The target is a protein annotated as a sortase, and the sequence used here may cover just one domain of it. Its binding site spans helices, strands and loops, mixing small hydrophobic patches with many polar and acidic side chains. Every structure and binding effect below was computed, and none was measured.

Target sequence: MTESGCLIRPLAPSDQIPVMDIFNYYVENGFAAYPERPFPYEFYERMLAGTQGYPTAALESPQDGVIGFGFIKPYHPMPAFRQTAEISYFIRAEYTRLGLGNQMLNYLIAEGARIGITNILAQICSLNEPSLKFHQTHGFQECGRFLGVGQKKQTRFDVVWMQRRIA

The starting design, an 87-residue minibinder: METLDKIIRFFRERREAGRPPPMEREFFRYAFRELADAAYAAGDREALRALWRYRRRFGREVRETGRDAEDIFLEVLEDLAAELRRR

Folding the sequences together gives this model.
């Protein structure tokens, strides 16, 4: 239960519509998501499968339903990287100034710790300044940067890797 | 449709019984979840999309009007049922 009355819970198959609407909004607007074109709703099942059973989160408003989602997934399938996960989450723009991002982050980190994750990575488009600032103020540090490797809407960007170790 | 009709009937009966205790907001959230789960299990993506639109309408009307949330909820579900029956 969150301060605003929002609930954080695992993603369900029935969350397909709001989750993909949120993701596709960021696909079409800005640099928070790398794709340029929206994905069909059927992609949701592939997204869930890609987490490989790792923790997921739906952020659910009492009145508006699912207004955010997130997950962690293996950084790499080889056993050498078993304790490292990559985190992703998105919250509808009209809800991003309410402390809900930190609550989603803390939920996913806590659930990751329960399955043995000690190292969380986020890869962030260099042009997504709000996300960079958010992660820096929430315990992440830049640990790498791939220069000019991405491009969206004819704009080239770096991929910034940020890291938070968890106990 | 079966889950939707049951929920609509339940709220109609509450209204007809006079002045029932106010419904906790979490019950509306739970009801929308049950509907979403049912639509998804049936493979009815059109119903699932419609449900999402009406869920958003519910939230908007509660915020923008002084009307009783239970009355809005019933109206929203009745309109959803009507839309789905027209298919």
């Amino acid at each position: 239960m969150t301060e605003s009355g929002c609930l954080i819970r695992p993603l369900a198959p029935s969350d397909q519509i709001p989750v993909m609407d949120i993701f596709n909004y960021y696909v079409e607007n800005g640099f928070a998501a790398y794709p340029e074109r929206p994905f069909p709703y059927e992609f949701y099942e592939r997204m869930l499968a890609g987490t490989q059973g790792y923790p997921t989160a739906a952020l659910e408003s009492p009145q508006d339903g699912v207004i955010g989602f997130g997950f962690i997934k293996p950084y790499h399938p080889m056993p050498a990287f078993r304790q490292t996960a990559e985190i992703s989450y998105f919250i509808r723009a009209e809800y991003t100034r309410l402390g809900l991002g930190n609550q989603m982050l803390n939920y996913l980190i806590a659930e990751g710790a329960r399955i043995g994750i000690t190292n969380i990575l986020a890869q962030i488009c260099s042009l997504n300044e709000p996300s960079l600032k958010f992660h820096q103020t929430h315990g992440f540090q830049e640990c790498g940067r791939f220069l000019g490797v991405g491009q969206k809407k004819q704009t080239r960007f770096d991929v910034v890797w940020m890291q938070r170790r968890i106990a | 449709m079966e889950t939707l009709d049951k929920i609509i009937r339940f709220f109609r009966e509450r209204r007809e019984a006079g002045r029932p205790p106010p419904m906790e907001r979490e019950f509306f959230r739970y009801a929308f979840r049950e509907l979403a789960d049912a639509a998804y299990a049936a493979g009815d993506r059109e119903a699932l999309r419609a449900l999402w639109r009406y869920r958003r309408r519910f939230g908007r009307e509660v915020r923008e009007t002084g009307r009783d949330a239970e009355d809005i909820f019933l109206e929203v579900l009745e309109d959803l049922a009507a839309e789905l029956r027209r298919r």

The binder met the target with its second and third helices. Each mutant was made from the current lead, initially this starting design, and judged against it. All mutations were in the binder.

With Arg49Phe and Gly59Tyr introduced, predicted affinity fell. On the third helix, Arg49 had rested against the target's Ile17 and Tyr41, while Gly59 only grazed its Gln63 and Asp64. The mutant could not be placed reliably on the target, so it is unclear which aromatic ring was the problem.

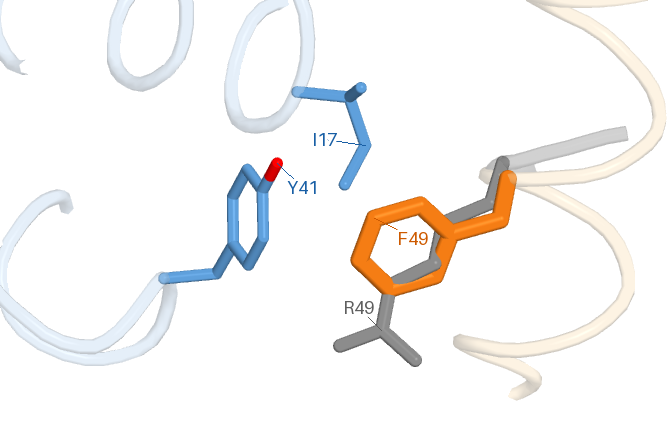
Arg49Phe beside the target's Ile17 and Tyr41, with the old side chain in gray, the new one in orange and target residues in blue. Throughout, dashed lines are the polar contacts of just the one model drawn; the text goes by what most predictions agree on, which may be fewer bonds.

The next mutant carried Tyr40Leu and Arg55Gln, and its modelled binding was weaker than the current lead's. Tyr40, on the second helix, had covered the target's Pro13, Ser14 and Gln16 and hydrogen bonded to Glu45. Arg55, on the third, had hydrogen bonded to the target's backbone from Ser61 to Gln63. No trustworthy complex emerged, but leucine lacks the hydroxyl and glutamine has less reach.

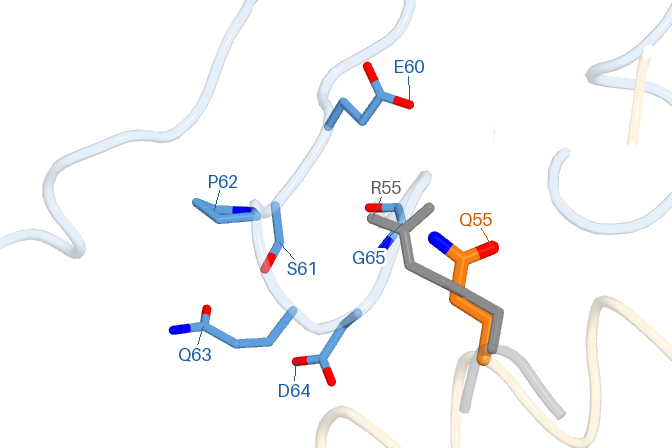
Arg55Gln and the target's stretch from Glu60 to Gly65.

Once the binder acquired Arg29Met and Arg63Lys, the complex was predicted to be more stable. On the second helix, Arg29 had leaned on the target's Glu60, and methionine added Leu7 and Pro62, plausible partners for a flexible, nonpolar chain. Lys63, on the third helix, preserved a salt bridge to the target's Asp64 and gained a hydrogen bond to Tyr95. The binder's Arg33 also paired with Glu60. Either mutation may have helped, and both entered the current lead.

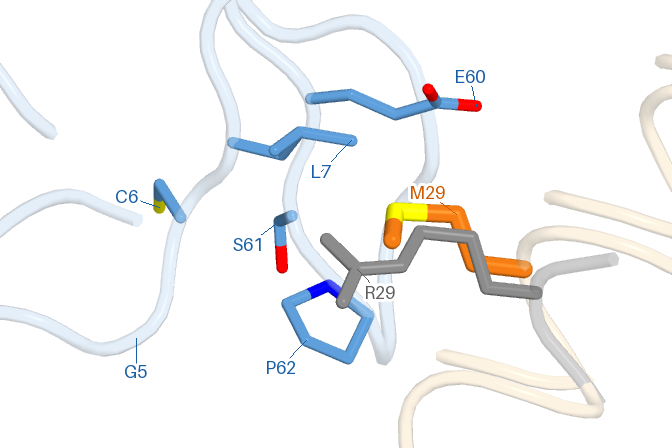
Arg29Met with the target's Leu7, Glu60, Ser61 and Pro62.

For Ala36Ile, the verdict was diminished predicted affinity. Alanine, on the second helix, had hardly reached the target's Ser14. Isoleucine filled the gap, but the binder's Lys63 lost its bonds to Asp64 and Tyr95. A branched, greasy side chain may sit poorly against this polar loop.

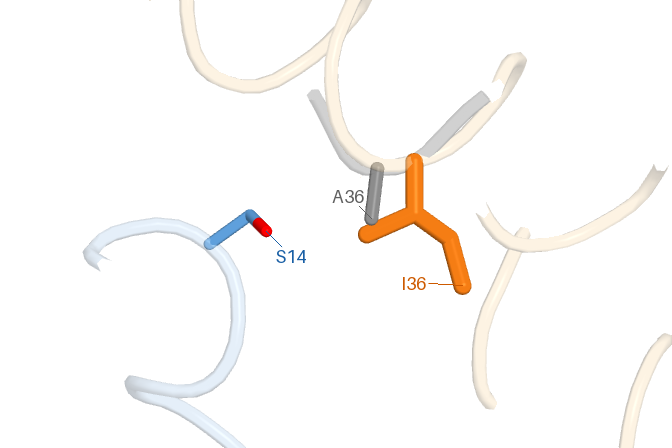
Ala36Ile next to the target's Ser14.

Given Glu26Phe and Arg55Ser, the mutant was expected to fall far short of the current lead. Glu26, on the second helix, had touched the target's Met1. Serine is probably too short to replace Arg55's hydrogen bonds to the target backbone, although without a dependable model of the complex the two effects could not be separated.

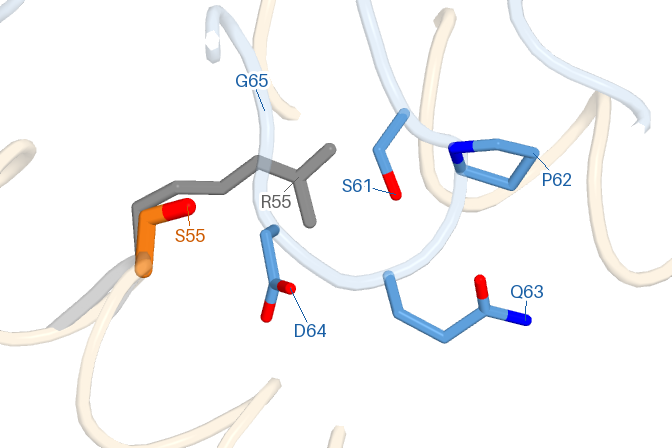
Arg55Ser, laid onto the earlier design's pose, with the target's Ser61 to Gly65.

After Arg33Ile and Lys63Tyr, computed binding was weaker. Isoleucine still lay against the target's Arg9 and removed a close approach of positive charges, but it gave up the salt bridge to Glu60. Tyr63 settled against the target's Gln63, abandoning Asp64 and Tyr95. The lost charge pairs probably outweighed any relief.

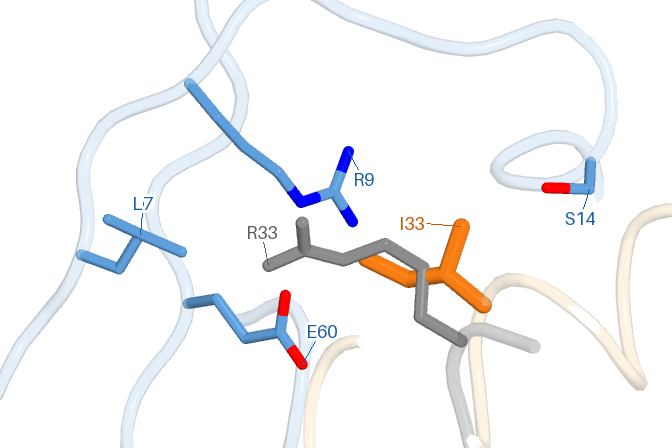
Arg33Ile among the target's Leu7, Arg9, Ser14 and Glu60.

With Arg45Ile in place, predicted affinity held roughly steady. Arg45, on the third helix, had formed a salt bridge with the target's Glu42, whereas isoleucine just brushed Gln16. The bridge may be worth little, or the binder's Arg49 may have compensated by regaining contact with Tyr41. The current lead kept its arginine.

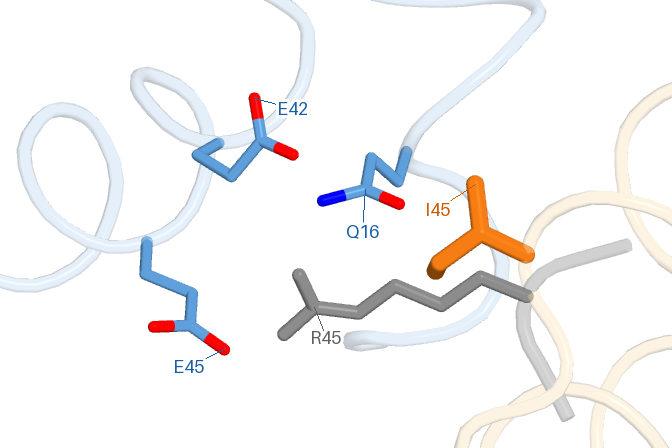
Arg45Ile near the target's Gln16, Glu42 and Glu45.

Next came Ala36Gln, whose modelled binding was stronger than the current lead's. Where alanine had scarcely made contact, glutamine nestled against the target's Ser14 and hydrogen bonded to that residue, including its backbone, and to Asp15. The binder's Arg56 also gained a salt bridge to Asp21. The contrast with isoleucine suggests that this loop rewards hydrogen bonding more than bulk. This mutant became the current lead.

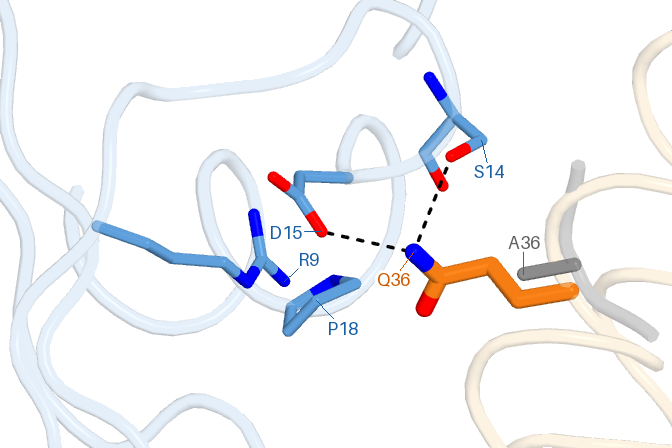
Ala36Gln with the target's Arg9, Ser14, Asp15 and Pro18.

When the binder took on Met29Gln, the complex was predicted to be much less stable. Methionine had spanned the target's Leu7, Glu60 and Pro62, and the mutant found no convincing position on the target. Glutamine is similar in length, so its polar tip is the likely mismatch beside leucine and proline.

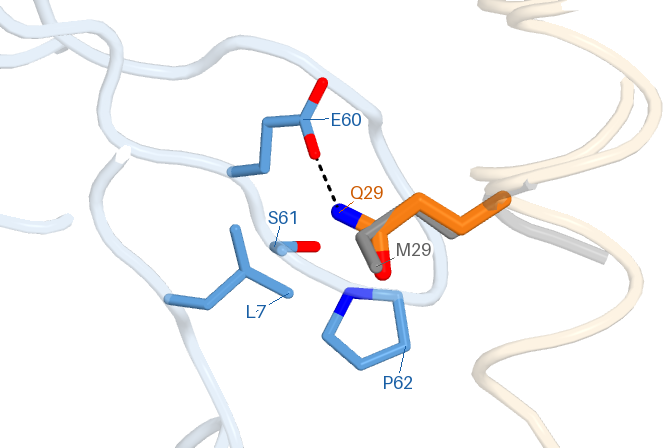
Met29Gln with the target's Leu7, Glu60, Ser61 and Pro62.

For Glu26Ala with Gly59Glu, predicted affinity was sharply reduced. Both original residues had been at the fringe of contact, Glu26 near the target's Met1 and Gly59 near Gln63 and Asp64. Glutamate at 59 could crowd that turn and repel Asp64, but the modelled complex was too uncertain to confirm this.

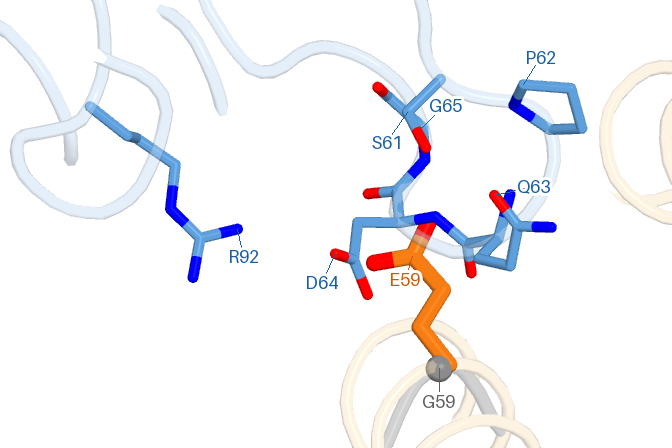
Gly59Glu, laid onto the earlier design's pose, with the target's Ser61 to Gly65 and Arg92.

Given Arg25Leu and Glu26Val, the mutant was expected to surpass the current lead. On the second helix, Arg25 had rested on the target's Pro62, and leucine lay against Gln63 instead. Valine traded a glancing contact with the target's Met1 for equally light ones with Leu7 and Pro62. Less charge beside this nonpolar patch may have helped, though the contacts explain little. Both mutations were carried forward.

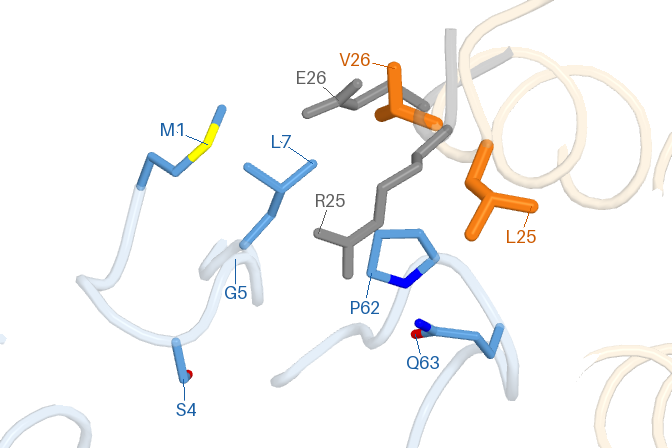
Arg25Leu and Glu26Val near the target's Met1, Leu7, Pro62 and Gln63.

Binding after Tyr40Phe and Trp52Asp was predicted to be weaker. Phenylalanine preserved tyrosine's contacts with the target's Pro13 and Ser14. On the third helix, tryptophan had covered the target's Ile17, Pro18 and Gly65, while aspartate kept only Ile17 and brought its negative charge close to Asp21. The binder's Arg55 also lost its backbone hydrogen bonds. Trp52Asp is the likelier cause, though it was not tested alone.

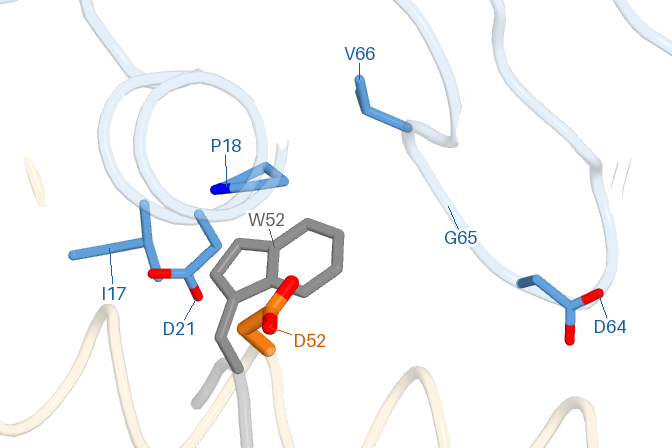
Trp52Asp with the target's Ile17, Pro18, Asp21 and Gly65.

With Met29Arg and Gln36Ala restoring the starting residues, predicted affinity fell steeply. Arginine formed a salt bridge with the target's Glu60 but let go of Pro62, and alanine surrendered the hydrogen bonds to Ser14 and Asp15. The new charge pair apparently could not cover those losses.

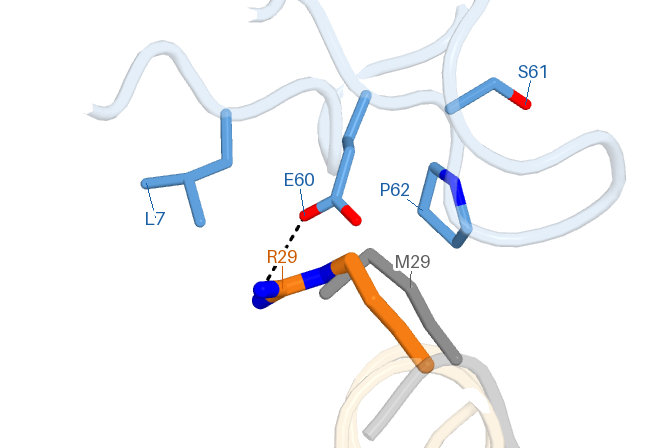
Met29Arg with the target's Leu7, Glu60, Ser61 and Pro62.

The Arg55Lys mutant was modelled as binding far more weakly than the current lead. Arginine had hydrogen bonded to the target's backbone at Pro62 and Gln63 and rested on Asp64. Lysine turned to Glu60 and Gly65 instead, and the binder's Arg56 lost its bridge to Asp21. Positive charge alone was not enough. This turn seems to need arginine's broad guanidinium group, which can serve neighboring backbone carbonyls at once.

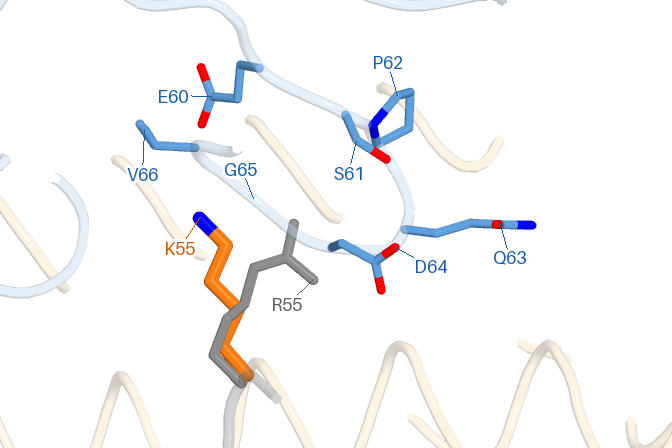
Arg55Lys and the target's stretch from Glu60 to Val66.

With the binder carrying Tyr40Trp and Gly59Asn, the complex was expected to be much less stable. Tryptophan added the target's Gln16 to tyrosine's Pro13 and Ser14, and asparagine hydrogen bonded to Asp64, which glycine had only skimmed. The binder's Leu25 slipped off Gln63, but the contacts do not account for so large a drop.

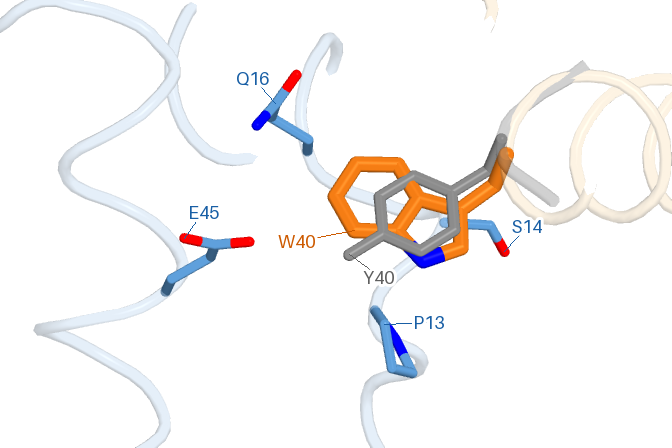
Tyr40Trp with the target's Pro13, Ser14, Gln16 and Glu45.

The result for Leu48Gly with Gly59Glu was a large loss of predicted affinity, with no credible bound arrangement. Leu48 had pressed against the target's Ile17, and glycine both removes that contact and tends to loosen a helix like this third one. Glutamate near the target's Asp64 was again a possible liability.

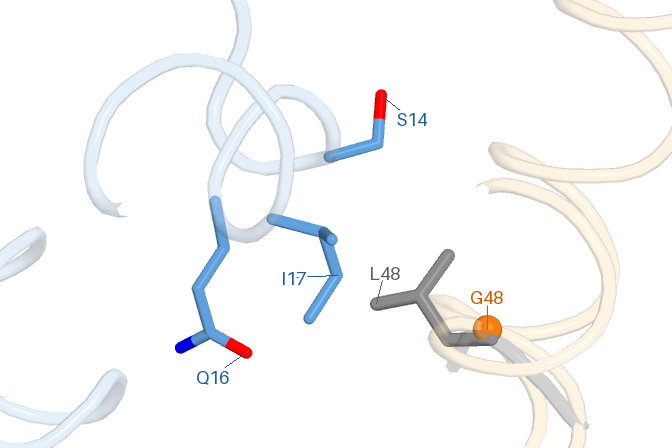
Leu48Gly, laid onto the earlier design's pose, with the target's Ser14, Gln16 and Ile17.

Given Met29Leu and Gly59Glu, the mutant was expected to trail the current lead badly. Its placement on the target was unresolved. Branched leucine might not span the target's Leu7, Glu60 and Pro62 as methionine did, but every mutant containing Gly59Glu fared this poorly, so leucine cannot be judged separately.

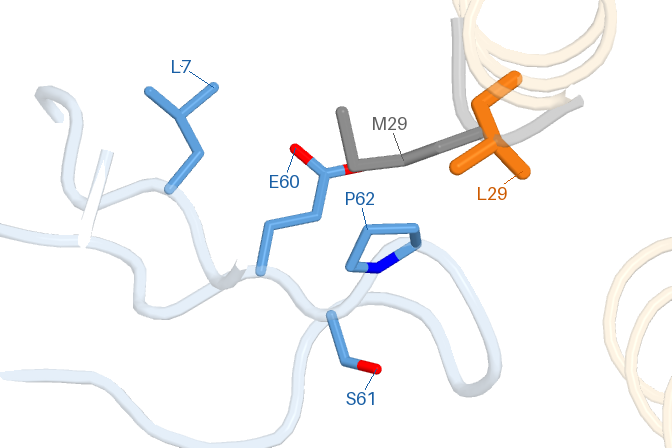
Met29Leu with the target's Leu7, Glu60, Ser61 and Pro62.

Following Arg56Tyr and Lys63Ala, computed binding was much weaker. These third-helix mutations removed the salt bridges to the target's Asp21 and Asp64, leaving tyrosine faintly in contact with Arg92 and alanine with Gln63. The binder's Gln36 also lost its hold on Ser14, hinting that the charge pairs helped position the wider interface.

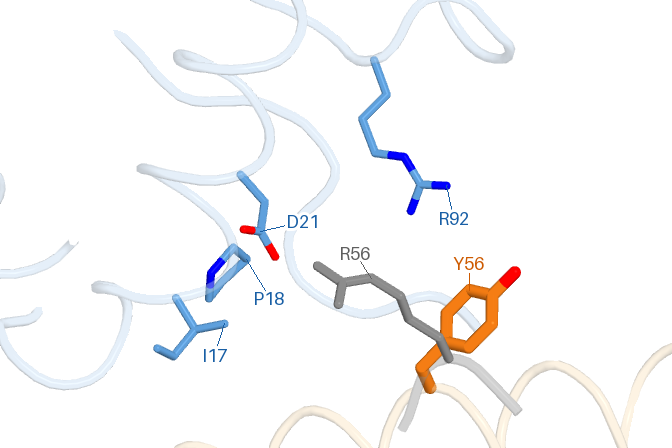
Arg56Tyr with the target's Ile17, Pro18, Asp21 and Arg92.

The best design overall combined Arg25Leu, Glu26Val, Arg29Met, Ala36Gln and Arg63Lys. It was predicted to bind far better than the starting design, through a confidently modelled interface.

Final sequence: METLDKIIRFFRERREAGRPPPMELVFFMYAFRELQDAAYAAGDREALRALWRYRRRFGREVKETGRDAEDIFLEVLEDLAAELRRR

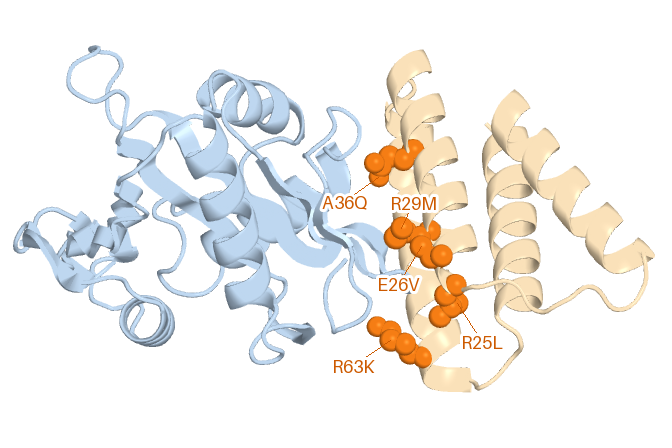
The whole final complex, with the target in pale blue, the binder in pale orange and side chains that differ from the start as orange spheres.

Against this target, the predictions favor a binder with arginine at 55 for the backbone of the target's Pro62 and Gln63, methionine at 29 for its Leu7 and Pro62, and glutamine at 36 for its Ser14 and Asp15. Single mutations support each of these choices.

Paired mutations give softer support to the rest. They favor the binder's Leu48 and Trp52 over the target's Ile17 and Pro18, Arg49 against Ile17 and Tyr41, Tyr40 over Pro13 and Ser14, and nonpolar residues at 25 and 26. Positive side chains at binder positions 33, 56 and 63 suit the target's Glu60, Asp21 and Asp64, respectively, while position 45 appears more forgiving.

The models argue against a polar tip at binder position 29, a branched hydrophobic residue at 36, anything shorter than arginine at 55, and acidic groups facing the target's aspartates. Gly59 is best left alone, since every mutant that enlarged it was predicted to bind less well, although each carried a second mutation.